User: The target is the phosphocarrier protein HPr from Bacillota.

Target sequence: MTQRTVTIKTSLDARQAAYFVQTASKFNSEIQVSVEDKKINAKSIMGTIALNMKEGQTATIFADGADEALAVEELAAVLC

Starting nanobody, numbered sequentially: QVQLAETGGGLVQPGGARTLSCAASESISSMLAIGWYRQAPGKPRELVAEILIGDFIEYGDSLKGRFTISRDNAANTVNLQMNNLAPEDTALYYCNAEVARGRRLLSYWGQGTQVTVSS

Predicted structure:
């Protein structure tokens, strides 16, 4: 299991959230994202939209699986 | 390049119904988003409806309840059912798709189809 914390560079609208989810779905790892005490499944479009990620917030990405290191790296790149 | 072809526009009487269809040159099931925008004379283009990955459907704020978006994977089309049409629905309706190419989100537009609601 690994995690990475980033500052969100640009607020995510629905289409950017869809891109985040599509990126997360490429990995076999279980992936969660936490913002302001909300934690959701990064492969869920509904959860990711509900997280309402805004510029300047801090997000923590959690990944657990064989590809966990690459997963956190690529998802962090989407957010920052 | 994704090509999008709209059909189904035309003249309709108030209270009428119409279905628009958008045929895509690539599989719509792999797109980030596919859906419809419209632009009335003198107004900015606005979202009508879209389907995101995971079959999440988003409607424009003022259009919810009268319009329904659906997708037909076998025909590779996205359809907009418009009911109880009013003159304010008169606009050029565009199909739009968004896809990821690496880290870039690329947006593709159809030519548009005119819907005119006349009293």
């Amino acid at each position: 299991m690994t995690q990475r914390t980033v500052t969100i560079k640009t607020s995510l609208d629905a289409r950017q959230a869809a891109y985040f989810v599509q990126t997360a779905s490429k990995f076999n790892s279980e992936i969660q994202v936490s913002v302001e005490d909300k934690k959701i499944n990064a492969k869920s479009i509904m959860g990711t939209i509900a997280l309402n990620m805004k510029e300047g917030q801090t997000a923590t990405i959690f990944a657990d699986g064989a590809d966990e290191a690459l997963a956190v790296e690529e998802l962090a790149a989407v957010l920052c | 390049q994704v090509q999008l072809a709209e059909t189904g526009g035309g003249l309709v009487q108030p209270g009428g119904a119409r279905t628009l269809s958008c045929a895509a040159s690539e599989s719509i099931s792999s797109m980030l988003a596919i859906g419809w925008y419209r632009q009335a004379p003198g107004k900015p283009r606005e979202l009508v409806a879209e389907i995101l990955i995971g079959d999440f459907i988003e409607y424009g704020d003022s259009l919810k309840g009268r319009f329904t978006i659906s997708r037909d994977n076998a025909a590779n089309t996205v359809n907009l059912q418009m009911n109880n049409l009013a003159p304010e629905d008169t606009a050029l309706y565009y199909c739009n798709a968004e896809v990821a190419r690496g880290r870039r989100l690329l947006s593709y537009w159809g030519q548009g189809t005119q819907v005119t609601v006349s009293s």

All structures and binding effects here are computed, not measured.

Is p.Glu50Arg with p.Arg103Trp and p.Leu105Ile in the binder harmful or helpful to the complex?

Reply: Very harmful, by prediction. In the parent, Glu50 in CDR2 forms a salt bridge with target Arg15, while Leu105 rests on target Tyr19 and Arg103 grazes it. The candidate cannot be placed reliably, so repulsion between Arg50 and the target's arginine is only an inference.

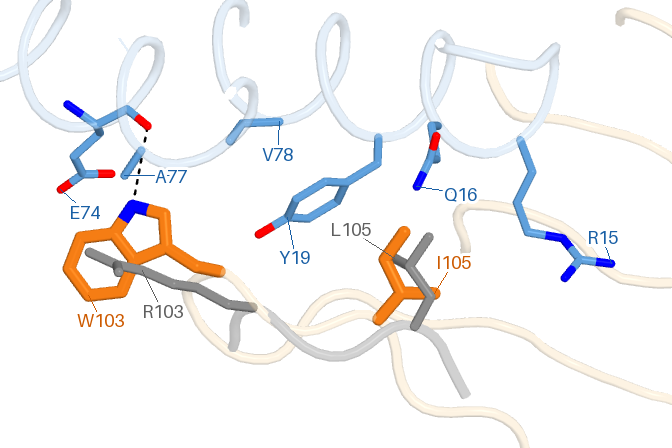
p.Arg103Trp and p.Leu105Ile near target Tyr19 and Ala77, with old side chains gray, new ones orange and target residues blue. In every panel, a dashed line is a polar contact in that particular model; the text counts only contacts that most of the models share.

User: Suppose p.Ile53Leu, p.Glu98Lys and p.Leu105Met are present. Is this a poorer binder?

Reply: Yes, predictions make it much poorer. Lys98 in CDR3 still lies against target Arg15 but replaces a salt bridge with a like charge. Leu53 trades target Gln22 for Ile45, and Met105 leaves target Tyr19.

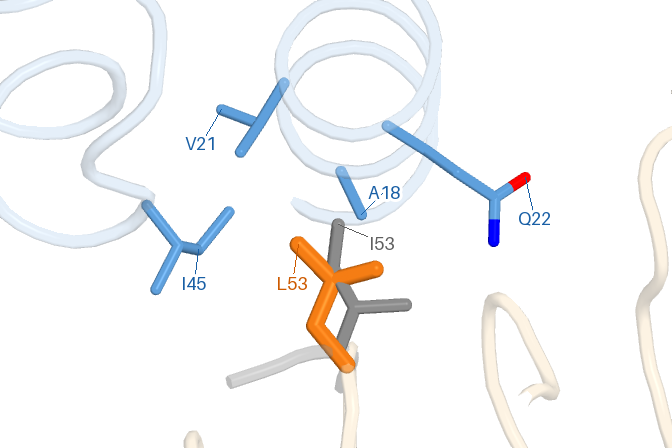
p.Ile53Leu beside target Ala18, Val21, Gln22 and Ile45.

User: Do p.Leu52Asp, p.Ile53Ser and p.Phe56Leu tend to improve or spoil binding?

Reply: They tend to spoil predicted binding badly. The parent's side chains cover a hydrophobic target patch including Ala14, Val21 and Ile45. The candidate sits differently, with Asp52 and Ser53 hydrogen bonding around the target's Lys43–Ser44 loop and Leu56 touching target Met46. Polar bonds probably compensate poorly for the lost packing.

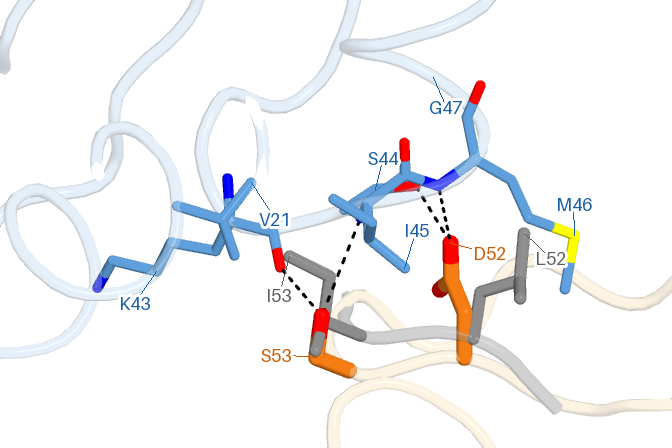
p.Leu52Asp and p.Ile53Ser near target Lys43 to Met46, with the parent overlaid on the new pose.

User: Rate p.Phe56Lys, p.Asn96Gln and p.Glu98Asp as a modification.

Reply: Most likely very harmful, with no dependable pose predicted. Lysine puts a charge where Phe56 meets the target's nonpolar Ile45, Met46 and Ile49, while the other substitutions alter the reach of side chains bonded to target Arg15. Either could matter.

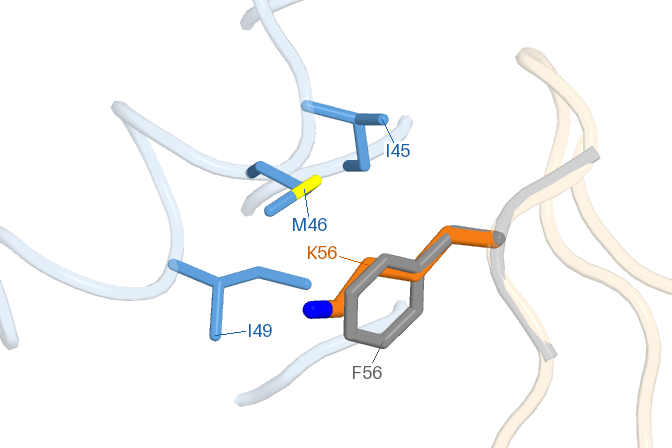
p.Phe56Lys, overlaid on the parent's pose, near target Ile45, Met46 and Ile49.

User: Are p.Glu50Gln, p.Ile53Trp and p.Asn96Arg harmful or helpful?

Reply: Neither; the prediction is roughly neutral, and the parent stays. Gln50 loses the salt bridge to target Arg15, and Arg96 brings a like charge where there was a hydrogen bond. Trp53 leaves target Ala18 and reaches Ser25. Its broad ring might compensate, but the contacts do not really explain this tolerance.

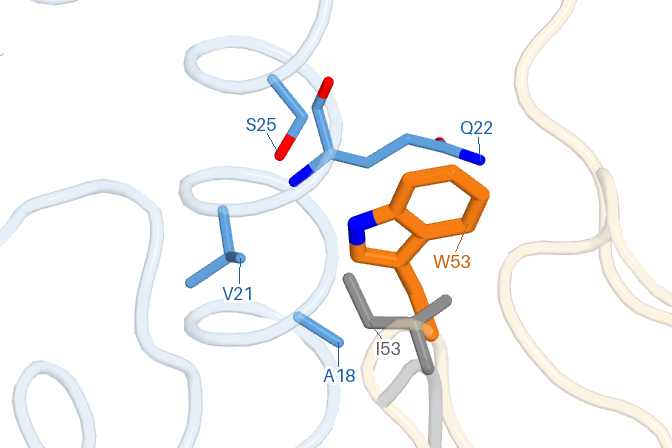
p.Ile53Trp beside target Ala18, Val21, Gln22 and Ser25.

User: Suppose the binder carries p.Gly54Gln, p.Phe56Tyr and p.Leu105Ile. Is it poorer?

Reply: No, it is predicted to be far better and becomes the parent. Where Gly54 only brushes target Ile45, Gln54 lies against it and hydrogen bonds to the target backbone at Lys43 and Ile45. Tyr56 keeps target Ile45 and Ile49, and Ile105 keeps target Tyr19. The glutamine's anchoring is a plausible cause, though no candidate isolates it.

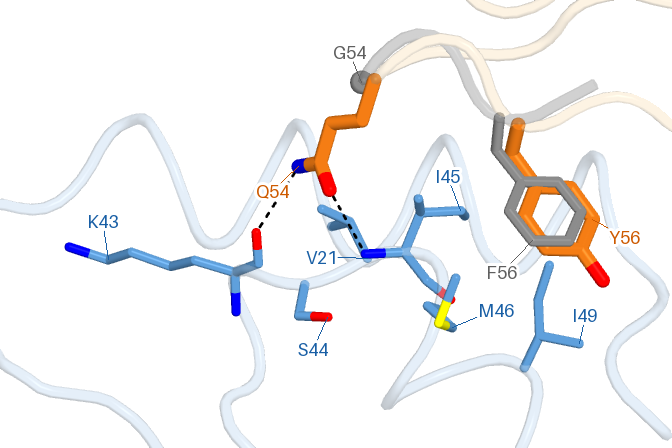
p.Phe56Tyr and p.Gly54Gln near target Lys43, Ile45 and Ile49.

User: Do p.Tyr56Phe, p.Glu58Ile and p.Gly102Asn improve or spoil binding?

Reply: They seem to do neither in the predictions, so the parent stands. Phe56 covers target Ile45 and Ile49 as tyrosine does, adding Met46, which suggests the hydroxyl is dispensable. Position 58 remains peripheral, and Asn102 gives up a faint contact with target Tyr19.

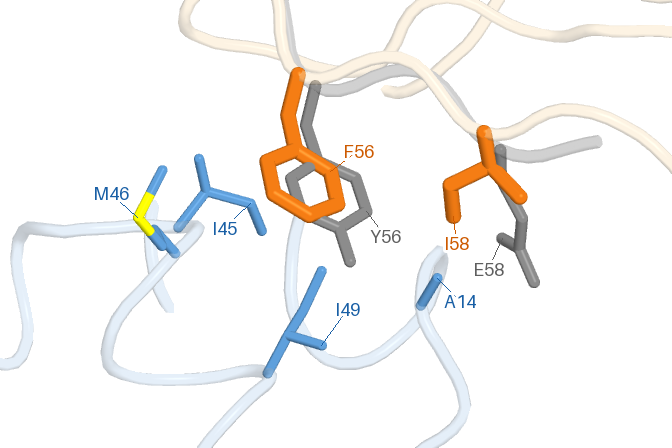
p.Tyr56Phe and p.Glu58Ile near target Ala14, Ile45, Met46 and Ile49.

User: Rate p.Ala33Val, p.Glu98Asn and p.Val99Thr.

Reply: Beneficial, most likely; predicted binding improves, and this candidate becomes the parent. Val33 in CDR1 offers target Arg15 a larger nonpolar surface. Asn98 stays against that arginine without a salt bridge, and the binder's framework Tyr37 replaces Asn96 as its hydrogen bond partner. Binder Gly102 regains a backbone hydrogen bond to target Tyr19, while position 99 still makes no lasting contact. The credit cannot be divided.

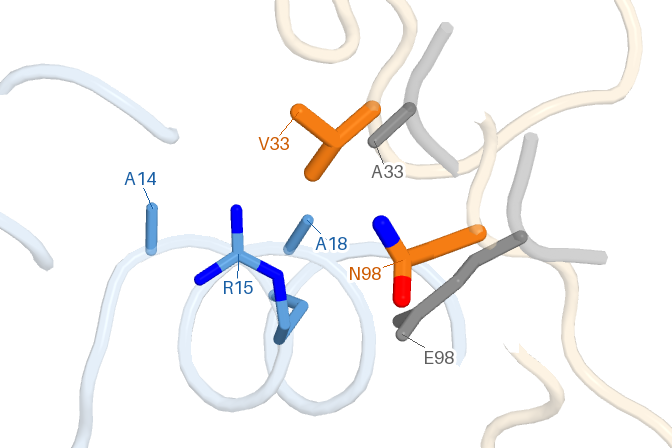
p.Ala33Val and p.Glu98Asn beside target Ala14, Arg15 and Ala18.

User: Are p.Ile53Phe, p.Asn98Tyr and p.Gly102Asn harmful or helpful?

Reply: Strongly harmful, as modelled. Phe53 keeps target Val21 but exchanges Ala18 and Ile45 for Gln22. Tyr98 still meets target Arg15, which loses its bond to binder Tyr37, perhaps through crowding. Asn102 lacks glycine's backbone bond to target Tyr19.

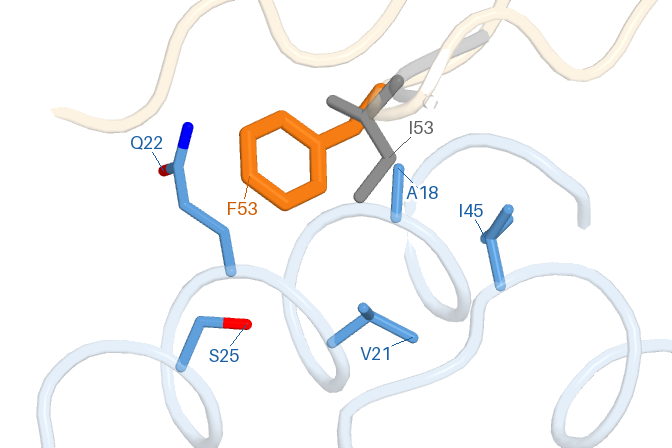
p.Ile53Phe near target Ala18, Val21, Gln22 and Ile45.

User: Suppose p.Ile53Phe and p.Asn98Tyr come with p.Val33Leu instead. Is the binder poorer?

Reply: Yes, it is expected to be far poorer than the parent. Phe53 shifts as before. Leu33 adds target Ala14 and Tyr98 hydrogen bonds to target Arg15, but binder Tyr37 and Glu50 lose their bonds to that arginine. Extra bulk may disturb its surroundings.

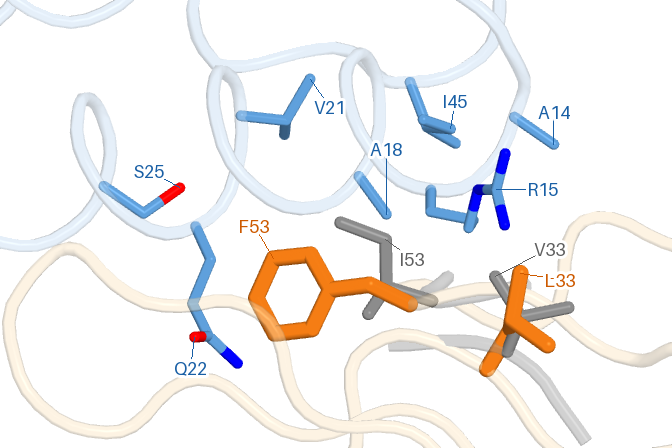
p.Ile53Phe and p.Val33Leu near target Ala14, Arg15, Val21 and Gln22.

User: Do p.Ile53Lys, p.Gln54Val and p.Glu58Val tend to improve or spoil binding?

Reply: They spoil computed binding severely. Lys53 abandons hydrophobic contact with target Ala18, Val21 and Ile45 for a hydrogen bond to Gln22. Val54 still touches target Ile45 but has no amide to bond with the backbone. Val58 loses only marginal contacts.

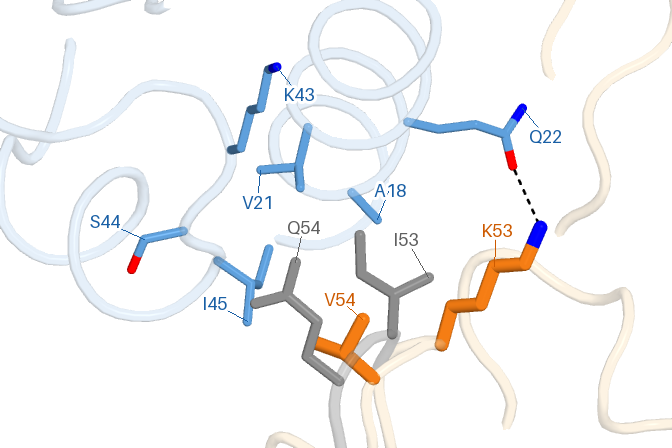
p.Ile53Lys and p.Gln54Val near target Gln22, Lys43 and Ile45.

User: Rate p.Glu50Thr, p.Ile53Leu and p.Asn98Asp.

Reply: Most likely very harmful to predicted binding. Short, neutral Thr50 loses the salt bridge to target Arg15, although Asp98 supplies another. Leu53 turns from target Ile45 to Gln22, and binder Leu52 also leaves that isoleucine. A replacement charge pair apparently cannot offset these changes.

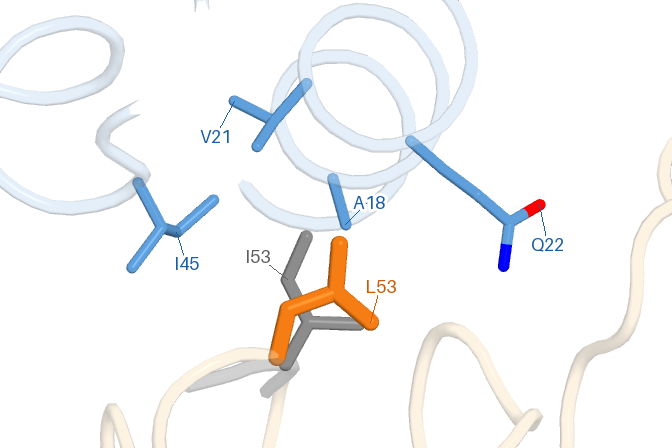
p.Ile53Leu among target Ala18, Val21, Gln22 and Ile45.

User: Are p.Ser30Arg, p.Leu32Pro and p.Glu50Arg harmful or helpful?

Reply: Very harmful in the predictions, which settle on no trustworthy complex. The parent's Ser30 is peripheral, but Leu32 nestles against target Ala18, Tyr19 and Gln22. Proline could distort CDR1, and Arg50 again risks repelling target Arg15.

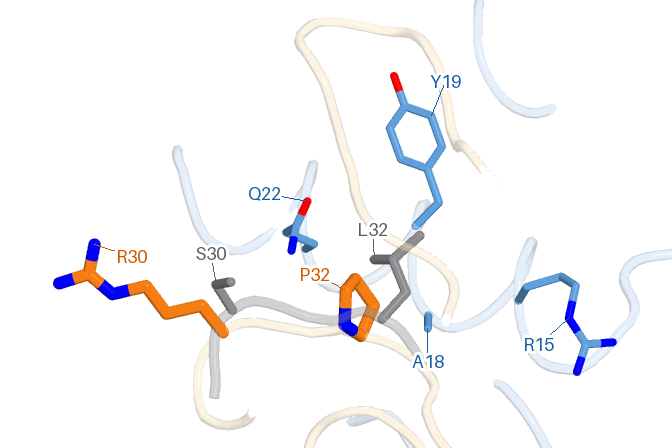
p.Leu32Pro and p.Ser30Arg, overlaid on the parent's pose, near target Ala18, Tyr19 and Gln22.

User: Suppose p.Leu32Lys, p.Leu52Asp and p.Tyr56Trp are present. Does binding suffer?

Reply: Yes, modelled binding is far poorer, and the pose changes. Lys32 loses leucine's hold on the target helix. Asp52 moves from target Ala14 and Ile45 to Met46, which Trp56 merely skims. Charges seem ill suited to replace these packed leucines.

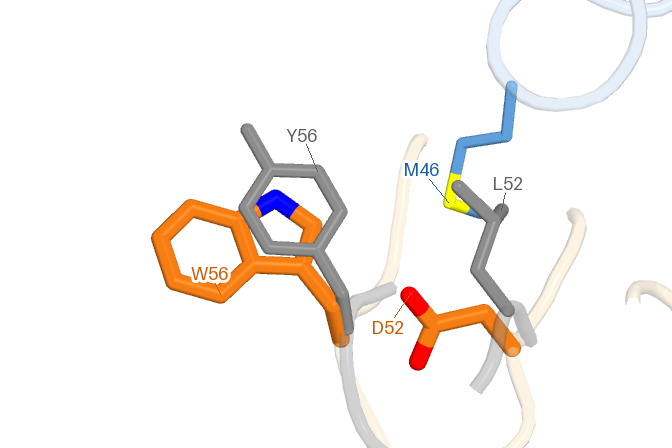
p.Tyr56Trp and p.Leu52Asp near target Met46, with the parent overlaid on the new pose.

User: Do p.Glu58Val, p.Gly102Ile and p.Ile105Phe improve or spoil binding?

Reply: They are expected to spoil it greatly. Ile102 loses the backbone bond to target Tyr19, possibly because a branched residue restricts the loop. Phe105 keeps target Gln16 and Tyr19 but leaves Arg15, whose hydrogen bonding switches from binder Tyr37 to Asn96 and Asn98. Val58 stays at the margin.

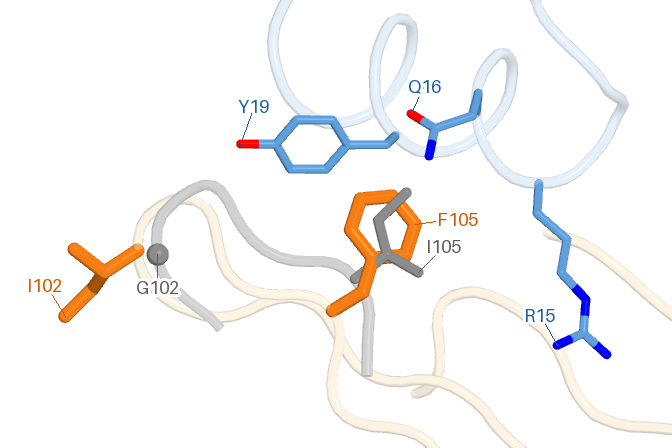
p.Ile105Phe and p.Gly102Ile beside target Arg15, Gln16 and Tyr19.

User: Rate p.Leu32Met, p.Ile53Val and p.Ala100Phe.

Reply: Very harmful, according to the prediction. Met32 and Val53 retain their predecessors' contacts, and Phe100 extends beyond target Tyr19 to Gln22 and Lys26. Binder Tyr37 and Asn98 lose their hold on target Arg15, but other contacts form, so the size of the drop is unexplained.

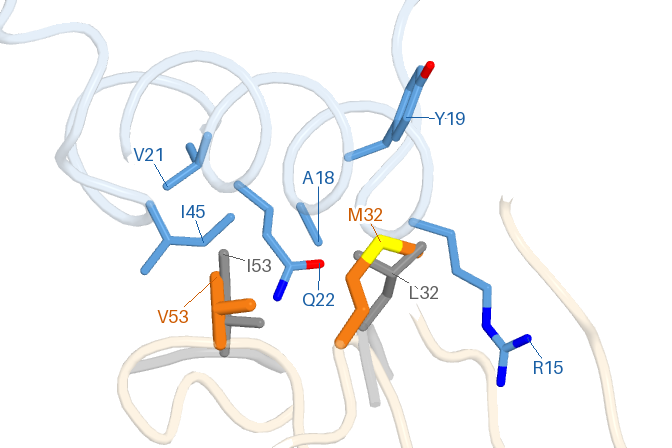
p.Ile53Val and p.Leu32Met near target Ala18, Tyr19, Val21 and Gln22.

User: Which design is best overall?

Reply: The one combining p.Gly54Gln, p.Phe56Tyr and p.Leu105Ile with p.Ala33Val, p.Glu98Asn and p.Val99Thr. It is predicted to bind far better than the start, with a confidently modelled interface.

Final sequence: QVQLAETGGGLVQPGGARTLSCAASESISSMLVIGWYRQAPGKPRELVAEILIQDYIEYGDSLKGRFTISRDNAANTVNLQMNNLAPEDTALYYCNANTARGRRILSYWGQGTQVTVSS

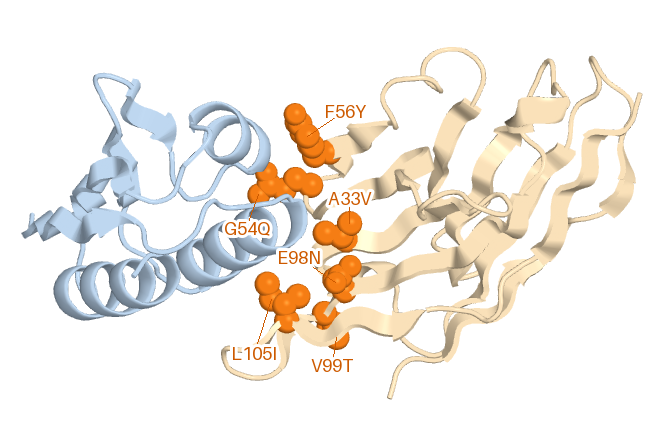
The final complex, with the target pale blue, the binder pale orange and substituted side chains as orange spheres.

User: What does this target want from a binder?

Reply: The predictions favor nonpolar side chains at binder positions 32, 52 and 53, against target Ala14, Ala18, Val21 and Ile45, plus tyrosine or phenylalanine at 56 over target Ile45, Met46 and Ile49. They favor Gln54, whose amide reaches the target backbone. Around target Arg15, they prefer the binder's acidic Glu50, hydrogen bonding Tyr37 and compact Val33 and Asn98. Target Tyr19 suits the binder's small Ala100, flexible Gly102 and aliphatic Ile105.

They disfavor combinations with arginine at binder position 50, charges on the hydrophobic contacts, lysine or tyrosine at 98, or bulky hydrophobic residues at 100 and 102. Because substitutions come in groups, each preference is an inference, and the neutral candidate carrying Gln50 and Trp53 suggests that neither the salt bridge nor Ile53 is indispensable.